Engineer: The starting design is an antibody Fv: VH: EVQLQESGPSLVKPSQTLSLTCSVTGDSVTSDNWSWIRKFPGNKLEYMGYIESSGSTEYHPSLKSRISITRDTSKNQYYLQLNSVTTEDTATYYCASGPGLVWGAGTTVTVSS VL: DIVLTQSPATLSVTPGDSVSLSCRASQSVTKLLHWYQQKSHESPRLLIKYASTRLSGIPSRFSGSGSGTDFTLSINSVETEDFGMYFCQQLVQFPYTFGGGTKLEIK

Its target is an HTH cro/C1-type domain-containing protein from Vibrio: MQPNNVNALPSSSDLTSSSTCQLINELRSKRNRINMSQEDLASFCDTSASHISKIENLRVVPRLDTFLRMCLALNVEVTILTR

The two are predicted to dock like this:
């Protein structure tokens, strides 16, 4: 049993896919580039710094509304491309 | 309490390299982002660049060819090196913690023959 | 680069007056804007982060507002220690540019 592999992630759903991890890592990179703390991001997202930390360490998957608030706080535009 | 102190020469000749040290106390140089900011005569501020906790750096595009920001974790210091200076590099140089919470006292550097 | 234009360049007031300092961005910076104070012979001090969040230890007479391109730093009942330079800074994209500053001086 790995000590950092907590059951915060959903079971075998697509929420743990490499695309989800990549999106979260891009937001973390953006947060660092603008010198925003996890506490500051949490305030923008109306959540706790602990919750932001778990999301960024890939321990939990954020709800869509939390994800979108993170994007807004970081000046990241989200769009859906329909084919 | 984080404290920052700049040290280095106050006078540098044109074409030489300006080298400045920032000594950090109250935090580890690997625990935050650390920046160099300068204030020109006439009160214009320029964010020169920073070093992340990871060691990655980002530099102002106008300085990218001649700037280097490095750190020494054993001394808890980080450094500015600016090559090929001209009189237009005369400024007060500040080290600062990201996200700009704490600034050093500043050191005035004059580039003159 | 994102240009920040501060106005007025100089603001002359009597202690006790209430004032507003303007910062306008050339494109939206959302709320990613900081306000700094720099008194004579001192280094800058961060007053307001992210447009409206006052740092611990900053007097409540300082407040920030705005989003997008228009930002205001308000000082309610200026005190003698408030005179000096005030700068805004955007954090939306590197280089994190500063405004040209507003000098707050005694009338």
């Amino acid at each position: 049993m790995q000590p950092n592999n907590v059951n915060a992630l959903p079971s075998s759903s697509d929420l743990t896919s490499s695309s989800t991890c990549q999106l979260i890592n891009e937001l973390r990179s953006k947060r660092n580039r603008i010198n925003m703390s996890q506490e500051d991001l949490a305030s923008f997202c109306d959540t706790s710094a602990s919750h932001i930390s778990k999301i960024e360490n890939l321990r939990v998957v954020p709800r869509l509304d939390t994800f979108l608030r993170m994007c807004l706080a970081l000046n990241v535009e989200v769009t859906i491309l329909t084919r | 309490e984080v404290q920052l102190q700049e040290s280095g020469p106050s006078l540098v000749k044109p074409s030489q390299t300006l080298s400045l040290t920032c000594s950090v106390t109250g935090d580890s140089v690997t625990s935050d982002n650390w920046s160099w900011i300068r204030k020109f005569p006439g009160n214009k501020l320029e964010y020169m660049g920073y070093i992340e906790s990871s060691g990655s750096t980002e530099y102002h595009p106008s300085l990218k060819s001649r700037i280097s920001i490095t750190r020494d974790t054993s001394k808890n210091q980080y450094y500015l090196q600016l090559n090929s200076v001209t009189t237009e590099d005369t400024a007060t140089y500040y080290c600062a913690s990201g996200p700009g919470l704490v600034w050093g006292a500043g050191t005035t550097v004059t580039v003159s023959s | 680069d994102i240009v920040l234009t501060q106005s007025p360049a100089t603001l002359s007031v009597t202690p006790g007056d209430s004032v507003s300092l303007s910062c306008r961005a050339s494109q939206s910076v959302t709320k990613l804007l900081h306000w700094y104070q720099q008194k004579s012979h001192e280094s800058p001090r961060l007053l307001i982060k992210y447009a409206s969040t006052r740092l611990s230890g900053i007097p409540s007479r300082f407040s920030g507002s705005g989003s997008g391109t228009d930002f205001t730093l308000s000082i309610n009942s200026v005190e003698t220690e408030d005179f000096g330079m005030y700068f805004c800074q955007q954090l939306v994209q590197f280089p994190y540019t500063f405004g040209g500053g507003t000098k707050l001086e005694i009338k």

How does the antibody sit?

Analyst: Every structure and outcome here reflects a computational prediction rather than a laboratory measurement. Numbering runs sequentially along each chain, and antibody residues are labelled heavy or light.

Light L32, L91 and Y96 surround target I34, while heavy N33 hydrogen-bonds to target N35 and the backbone of target N32. Light Y50 lies against target M36, D40 and F44, and light K49, in the framework, forms a salt bridge with that D40. Light T30 and V92 meet target N75.

Engineer: What does heavy Y50L with light S28F do? The tyrosine only grazes target R33, and the serine has no stable contact.

Analyst: Predicted affinity increases, and this variant becomes the parent. The leucine has no lasting contact, but the light F28 backbone hydrogen-bonds to target N75, and heavy E58 gains a salt bridge with target R33. Removing the tyrosine may give that arginine room, though neither mutation is isolated.

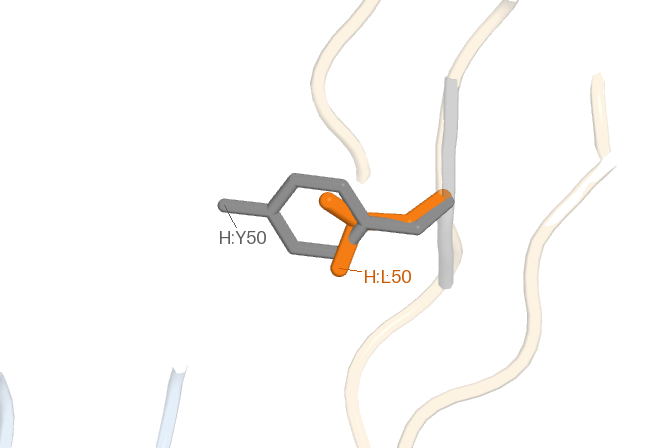
Heavy Y50L is shown with the old binder overlaid on the new pose, old side chain gray and new orange; target residues, blue in close-ups, are too distant to appear. Only one of the repeated predictions is pictured each time, with dashes for its possible hydrogen bonds; the description keeps to bonds found in a majority of the models.

Engineer: And heavy N33S/E58Q with light L32Y? Heavy N33 bonds to target N32, R33 and N35, heavy E58 pairs with target R33, and light L32 touches target I34 and L74.

Analyst: Computed binding goes down sharply, so the parent stays. No reliable pose emerges. Shortening a hydrogen-bonding side chain, removing a charge and enlarging a packed leucine could each contribute.

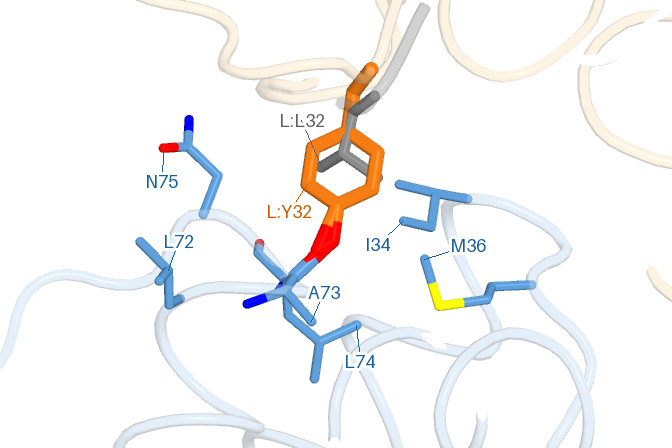
Light L32Y is shown with target I34, M36 and L72 through N75.

Engineer: What about light V92A alone, in CDR-L3? The valine rests against target N75.

Analyst: It is predicted to be beneficial and is carried forward. Alanine still touches target N75, and its backbone now hydrogen-bonds to target K30, while light F28 reaches target L72. The smaller side chain probably lets the loop settle closer.

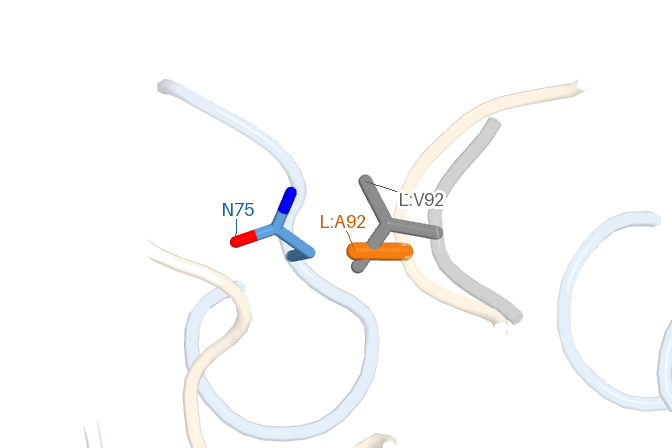
Light V92A appears beside target N75.

Engineer: How does heavy N33I/P99F with light A92R fare? Besides the bonding asparagine and that alanine, it replaces a CDR-H3 proline lying against target I34 and N35.

Analyst: The calculation strongly disfavors it and gives no dependable pose. Isoleucine cannot make side-chain hydrogen bonds, and the two large residues may crowd the interface.

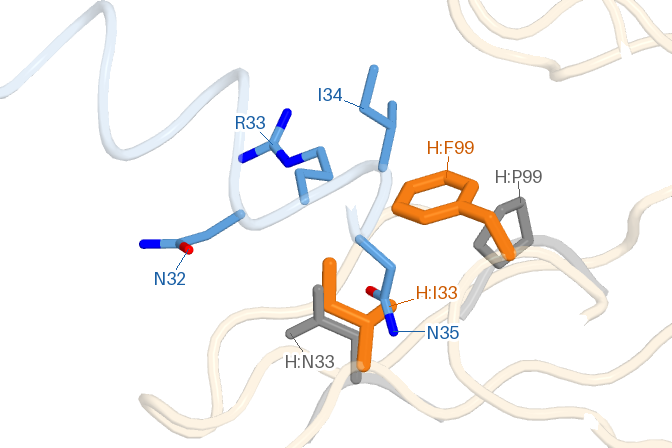
Heavy N33I/P99F is overlaid on the earlier pose, beside target N32 through N35.

Engineer: Consider heavy N33T with light L32S/Y50L. The asparagine and leucine have the same partners, while the CDR-L2 tyrosine covers target M36, D40 and F44 and bonds to that methionine's backbone.

Analyst: Predicted affinity decreases greatly. Heavy T33 merely touches target R33, and light L50 loses target F44 and the backbone bond. Light S32 trades hydrophobic packing for a hydrogen bond to target N75. The added polar contacts apparently cannot compensate.

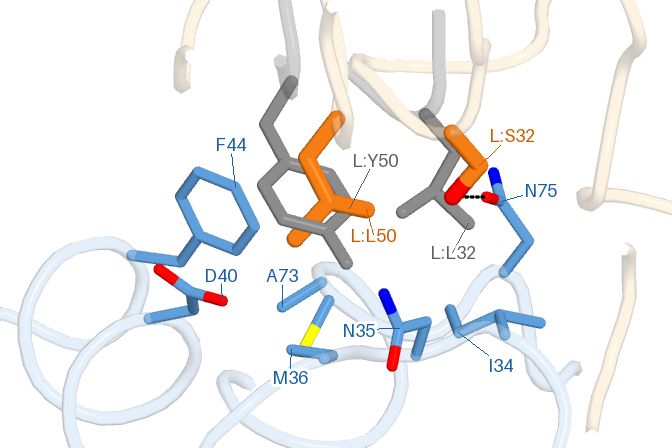
Light L32S/Y50L is shown with target I34, M36, D40, F44 and N75.

Engineer: What if light Y50L/A92D accompanies heavy N33S? The alanine currently contacts target K30 and N75.

Analyst: That is predicted to be strongly deleterious. Light D92 keeps those contacts and adds a hydrogen bond to target N75, but heavy S33 loses the asparagine's bonds, and light L50 again misses target F44. Both replacements may lack the necessary reach.

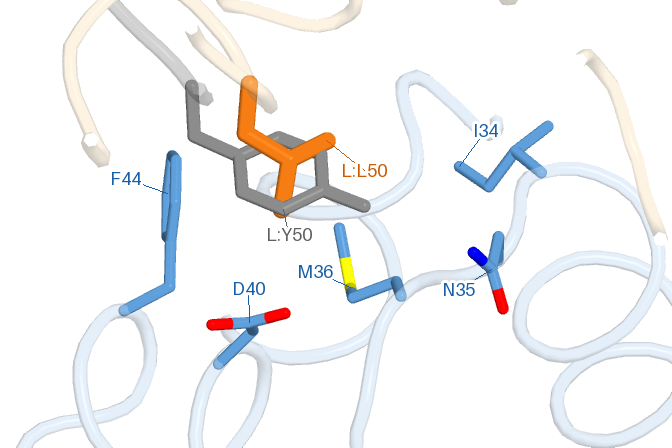
Light Y50L appears with target I34, N35, M36, D40 and F44.

Engineer: And light F28Y/K31Y/L32F, in CDR-L1? The phenylalanine touches target L72, the lysine target F44, and the leucine target I34 and L74.

Analyst: Computed binding falls steeply. Without a trustworthy pose, contacts cannot explain it, though the added aromatic bulk may not fit.

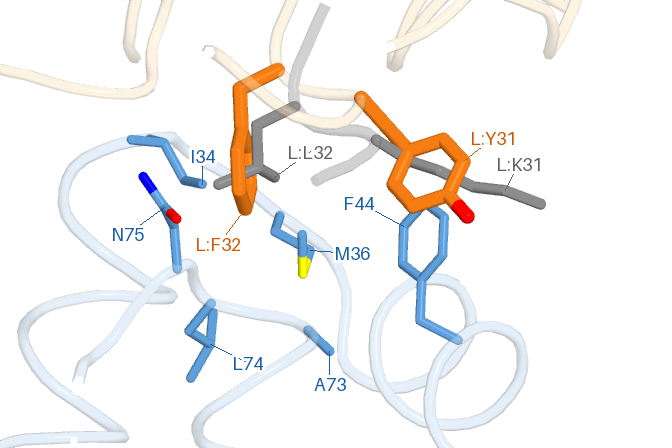
Light K31Y/L32F is drawn with target I34, M36, F44 and L74.

Engineer: What does light L91P do alone? The leucine sits against target I34.

Analyst: It is predicted to be neutral, and the parent stays. Proline only brushes target I34, and light Y96 loses its contact there, while light T30 gains packing against target L72. These shifts may offset each other.

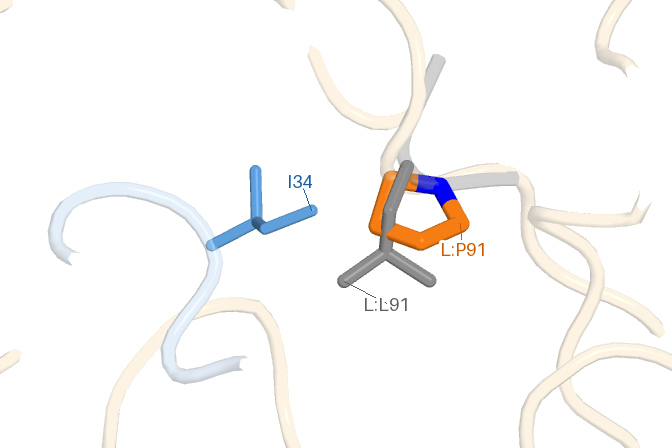
Light L91P is shown beside target I34.

Engineer: How about heavy L50V with light K49Y/Y96V? The leucine grazes target R33, the lysine pairs with target D40, and the tyrosine touches target I34.

Analyst: This is predicted to diminish binding greatly. None of the new residues holds a stable contact, and heavy P99 also loses target I34. Sacrificing both the salt bridge and hydrophobic packing probably explains it.

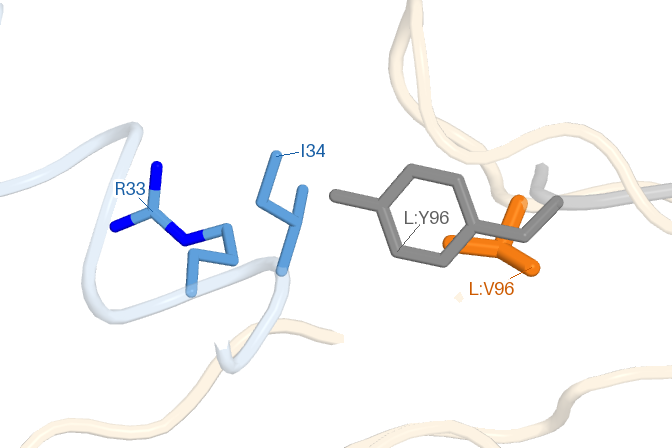
Light Y96V appears with target R33 and I34.

Engineer: And light F28I/T30L? The phenylalanine touches target L72, while the threonine bonds to that residue's backbone and rests against target N75.

Analyst: Predicted affinity drops sharply. Light I28 loses contact, and light L30 touches target L72 and N75 but has no hydroxyl for the bond. Heavy N33 also loses its bonds to target R33 and N35, suggesting that the whole Fv shifts.

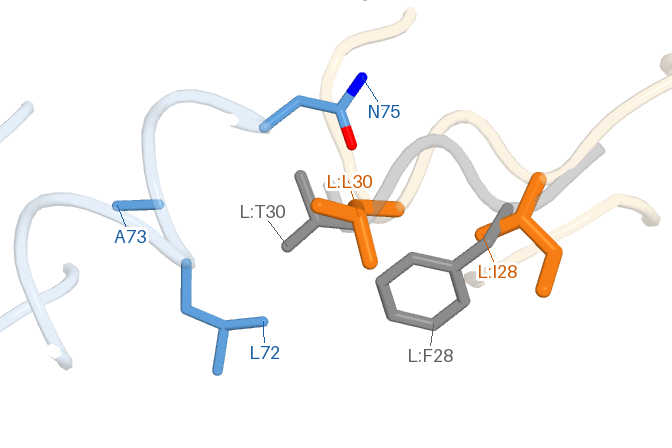
Light F28I/T30L is shown with target L72, A73 and N75.

Engineer: What happens with light K49T/L91Y, at positions contacting target D40 and I34 respectively?

Analyst: It is heavily disfavored by the calculation. The new tyrosine touches target I34, but light Y96 no longer does. Threonine, short and uncharged, forfeits the salt bridge, a likely part of the cost.

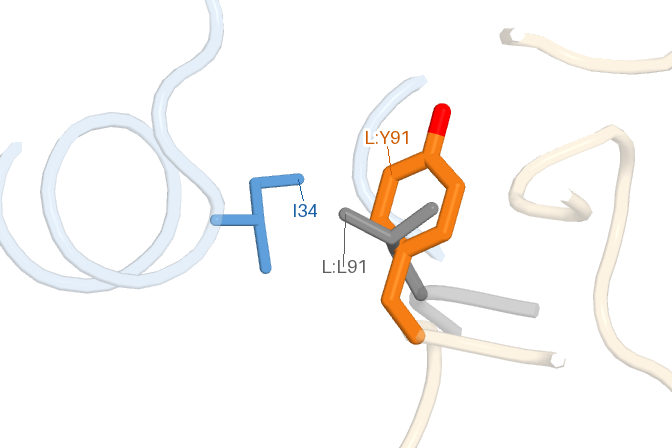
Light L91Y is drawn beside target I34.

Engineer: Take heavy E52A with light T30E/L32F. Heavy E52 forms a salt bridge with target R33, light T30 bonds to target L72, and light L32 touches target I34 and L74.

Analyst: Computed binding goes far down, and the pose is too uncertain to interpret. A lost charge pair or crowding in CDR-L1 could be responsible.

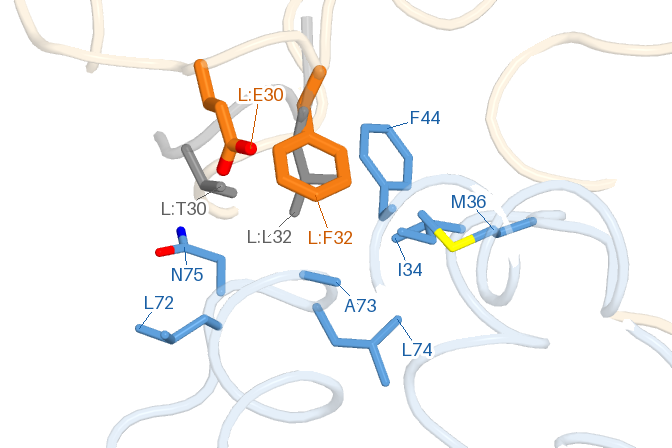
Light T30E/L32F appears with target I34, F44 and L72 through N75.

Engineer: What about light T30Q/Y50S/Y96F? These positions contact target L72 and N75, the patch around target F44, and target I34, respectively.

Analyst: It is predicted to be highly deleterious. Phenylalanine keeps target I34, but glutamine loses the backbone bond to target L72, and serine scarcely reaches target F44. Those losses, with fewer bonds from heavy N33, seem the likelier causes.

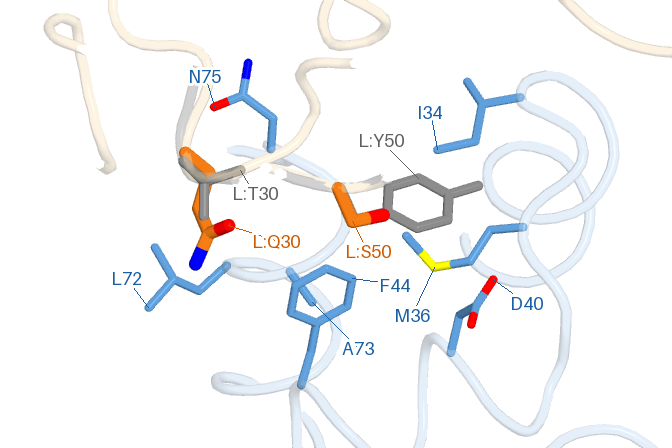
Light T30Q/Y50S is shown with target M36, D40, F44, L72 and N75.

Engineer: And heavy D32N/S97T with light L91P? The aspartate hydrogen-bonds to target N35, the serine has no lasting contact, and the leucine touches target I34.

Analyst: This is predicted to boost binding and becomes the parent. Heavy N32 keeps the bond, heavy T97 grazes target N35, and light P91 touches target I34. Light T30 gains packing against target L72, while heavy P99 leaves target N35. Since light L91P alone is neutral, the heavy mutations probably contribute, but the contacts do not show how.

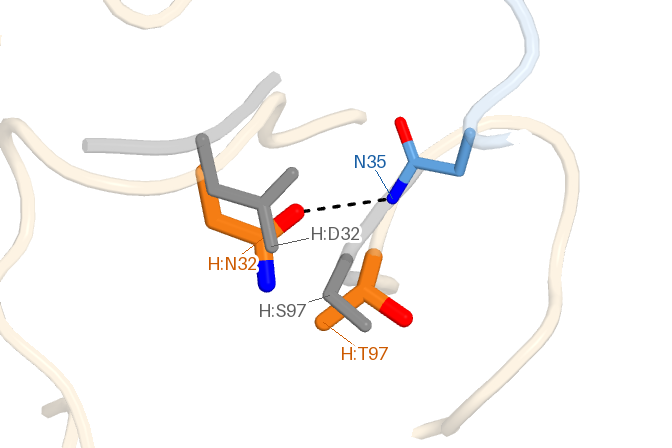
Heavy D32N/S97T is drawn beside target N35.

Engineer: How does heavy W34R with light T30S/L32M fare? The tryptophan has no stable target contact, the threonine holds target L72 and N75, and the leucine meets target I34 and L74.

Analyst: Predicted affinity decreases greatly. Serine keeps target L72 but loses target N75, which methionine picks up, and heavy P99 loses target I34. The arginine finds no target partner and may disturb the heavy domain's own packing.

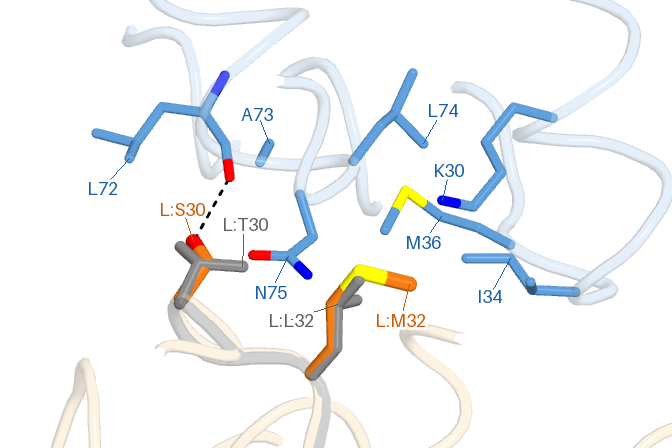
Light T30S/L32M appears with target K30, I34 and L72 through N75.

Engineer: What about heavy T30S/E58D with light Q93E? Only heavy E58 has a steady contact, its salt bridge with target R33.

Analyst: Computed binding goes up, making this the parent. Heavy D58 keeps the bridge, and both it and heavy E52 now pack against target R33. Heavy S30 stays out of contact, and light E93 skims target N75. The shorter acid may draw the arginine closer, though its effect is not isolated.

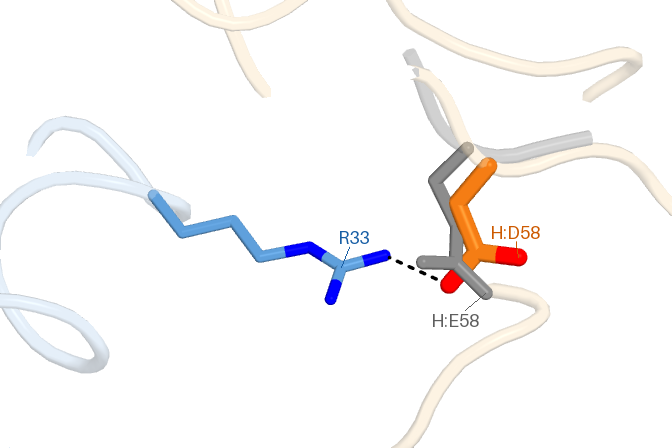
Heavy E58D is shown beside target R33.

Engineer: And heavy L50Q with light V29S/K49Y? The leucine now rests against target R33, the valine grazes target N75, and the lysine pairs with target D40.

Analyst: The calculation strongly disfavors it. Glutamine bonds to the backbone of target R33 and serine changes little, but tyrosine cannot keep the salt bridge. Heavy N32 and N33 also lose their bonds to target N35. Together these losses probably outweigh the gain.

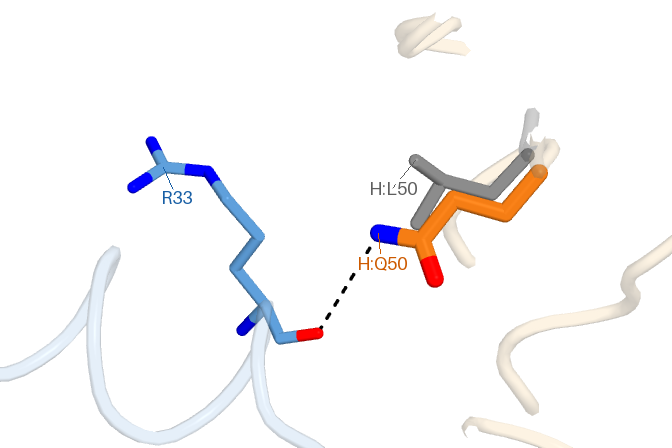
Heavy L50Q is drawn with target R33.

Engineer: What does heavy L50Y with light T30N/Y50F do? The leucine touches target R33, the threonine target L72 and N75, and the tyrosine target M36, D40 and F44.

Analyst: It is predicted to diminish binding, so the parent stays. Both new rings preserve the packing at their positions. Light N30 keeps the backbone bond to target L72 but loses threonine's packing, and heavy N32 and N33 lose their bonds to target N35. Either loss could matter.

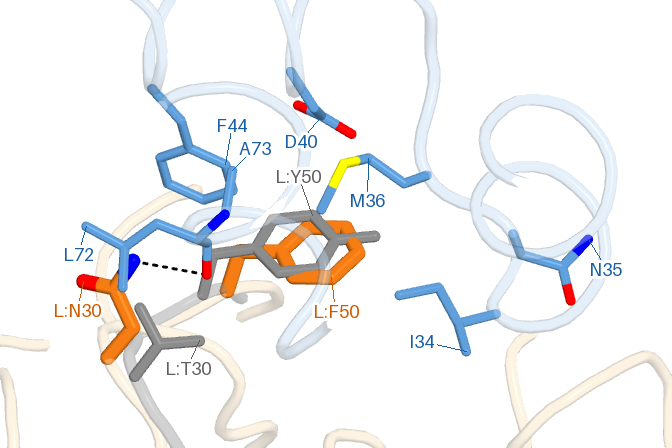
Light T30N/Y50F appears with target M36, D40, F44 and L72.

Engineer: Which design comes out best?

Analyst: The one carrying heavy T30S/D32N/Y50L/E58D/S97T and light S28F/L91P/V92A/Q93E. Its interface is confidently modelled, and its predicted binding is far better than the starting design's: VH: EVQLQESGPSLVKPSQTLSLTCSVTGDSVSSNNWSWIRKFPGNKLEYMGLIESSGSTDYHPSLKSRISITRDTSKNQYYLQLNSVTTEDTATYYCATGPGLVWGAGTTVTVSS VL: DIVLTQSPATLSVTPGDSVSLSCRASQFVTKLLHWYQQKSHESPRLLIKYASTRLSGIPSRFSGSGSGTDFTLSINSVETEDFGMYFCQQPAEFPYTFGGGTKLEIK

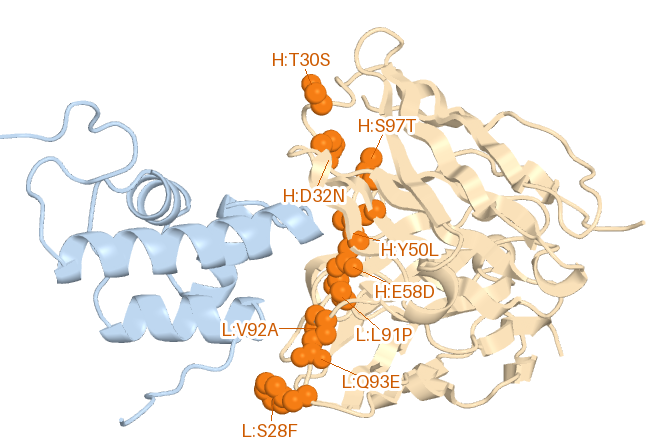
The whole final complex shows the target in pale blue and the binder in pale orange, with side chains that differ from the start as orange spheres.

Engineer: What does this target want from a binder?

Analyst: The predictions favor complementary charges: acids at heavy 52 and 58 around target R33, with leucine at heavy 50 alongside, and lysine at light 49 for target D40. They favor asparagines at heavy 32 and 33 for target N35, the latter also bonding to the nearby backbone, and threonine at light 30 to both bond to and pack against target L72.

For packing, they favor heavy P99 with light P91 and Y96 around target I34, light L32 against target L74, light F28 against target L72, and an aromatic ring at light 50 spanning target M36 and F44. Alanine at light 92, beside target N75, is the only gain traced to a single mutation.

Variants that replace heavy N33, light T30 or light L32, remove the charge at light 49, or drop the ring at light 50 are all disfavored, and none with an aromatic at light 32 yields a reliable pose. Those changes look best avoided, although each comes bundled with other mutations, so their individual costs remain uncertain.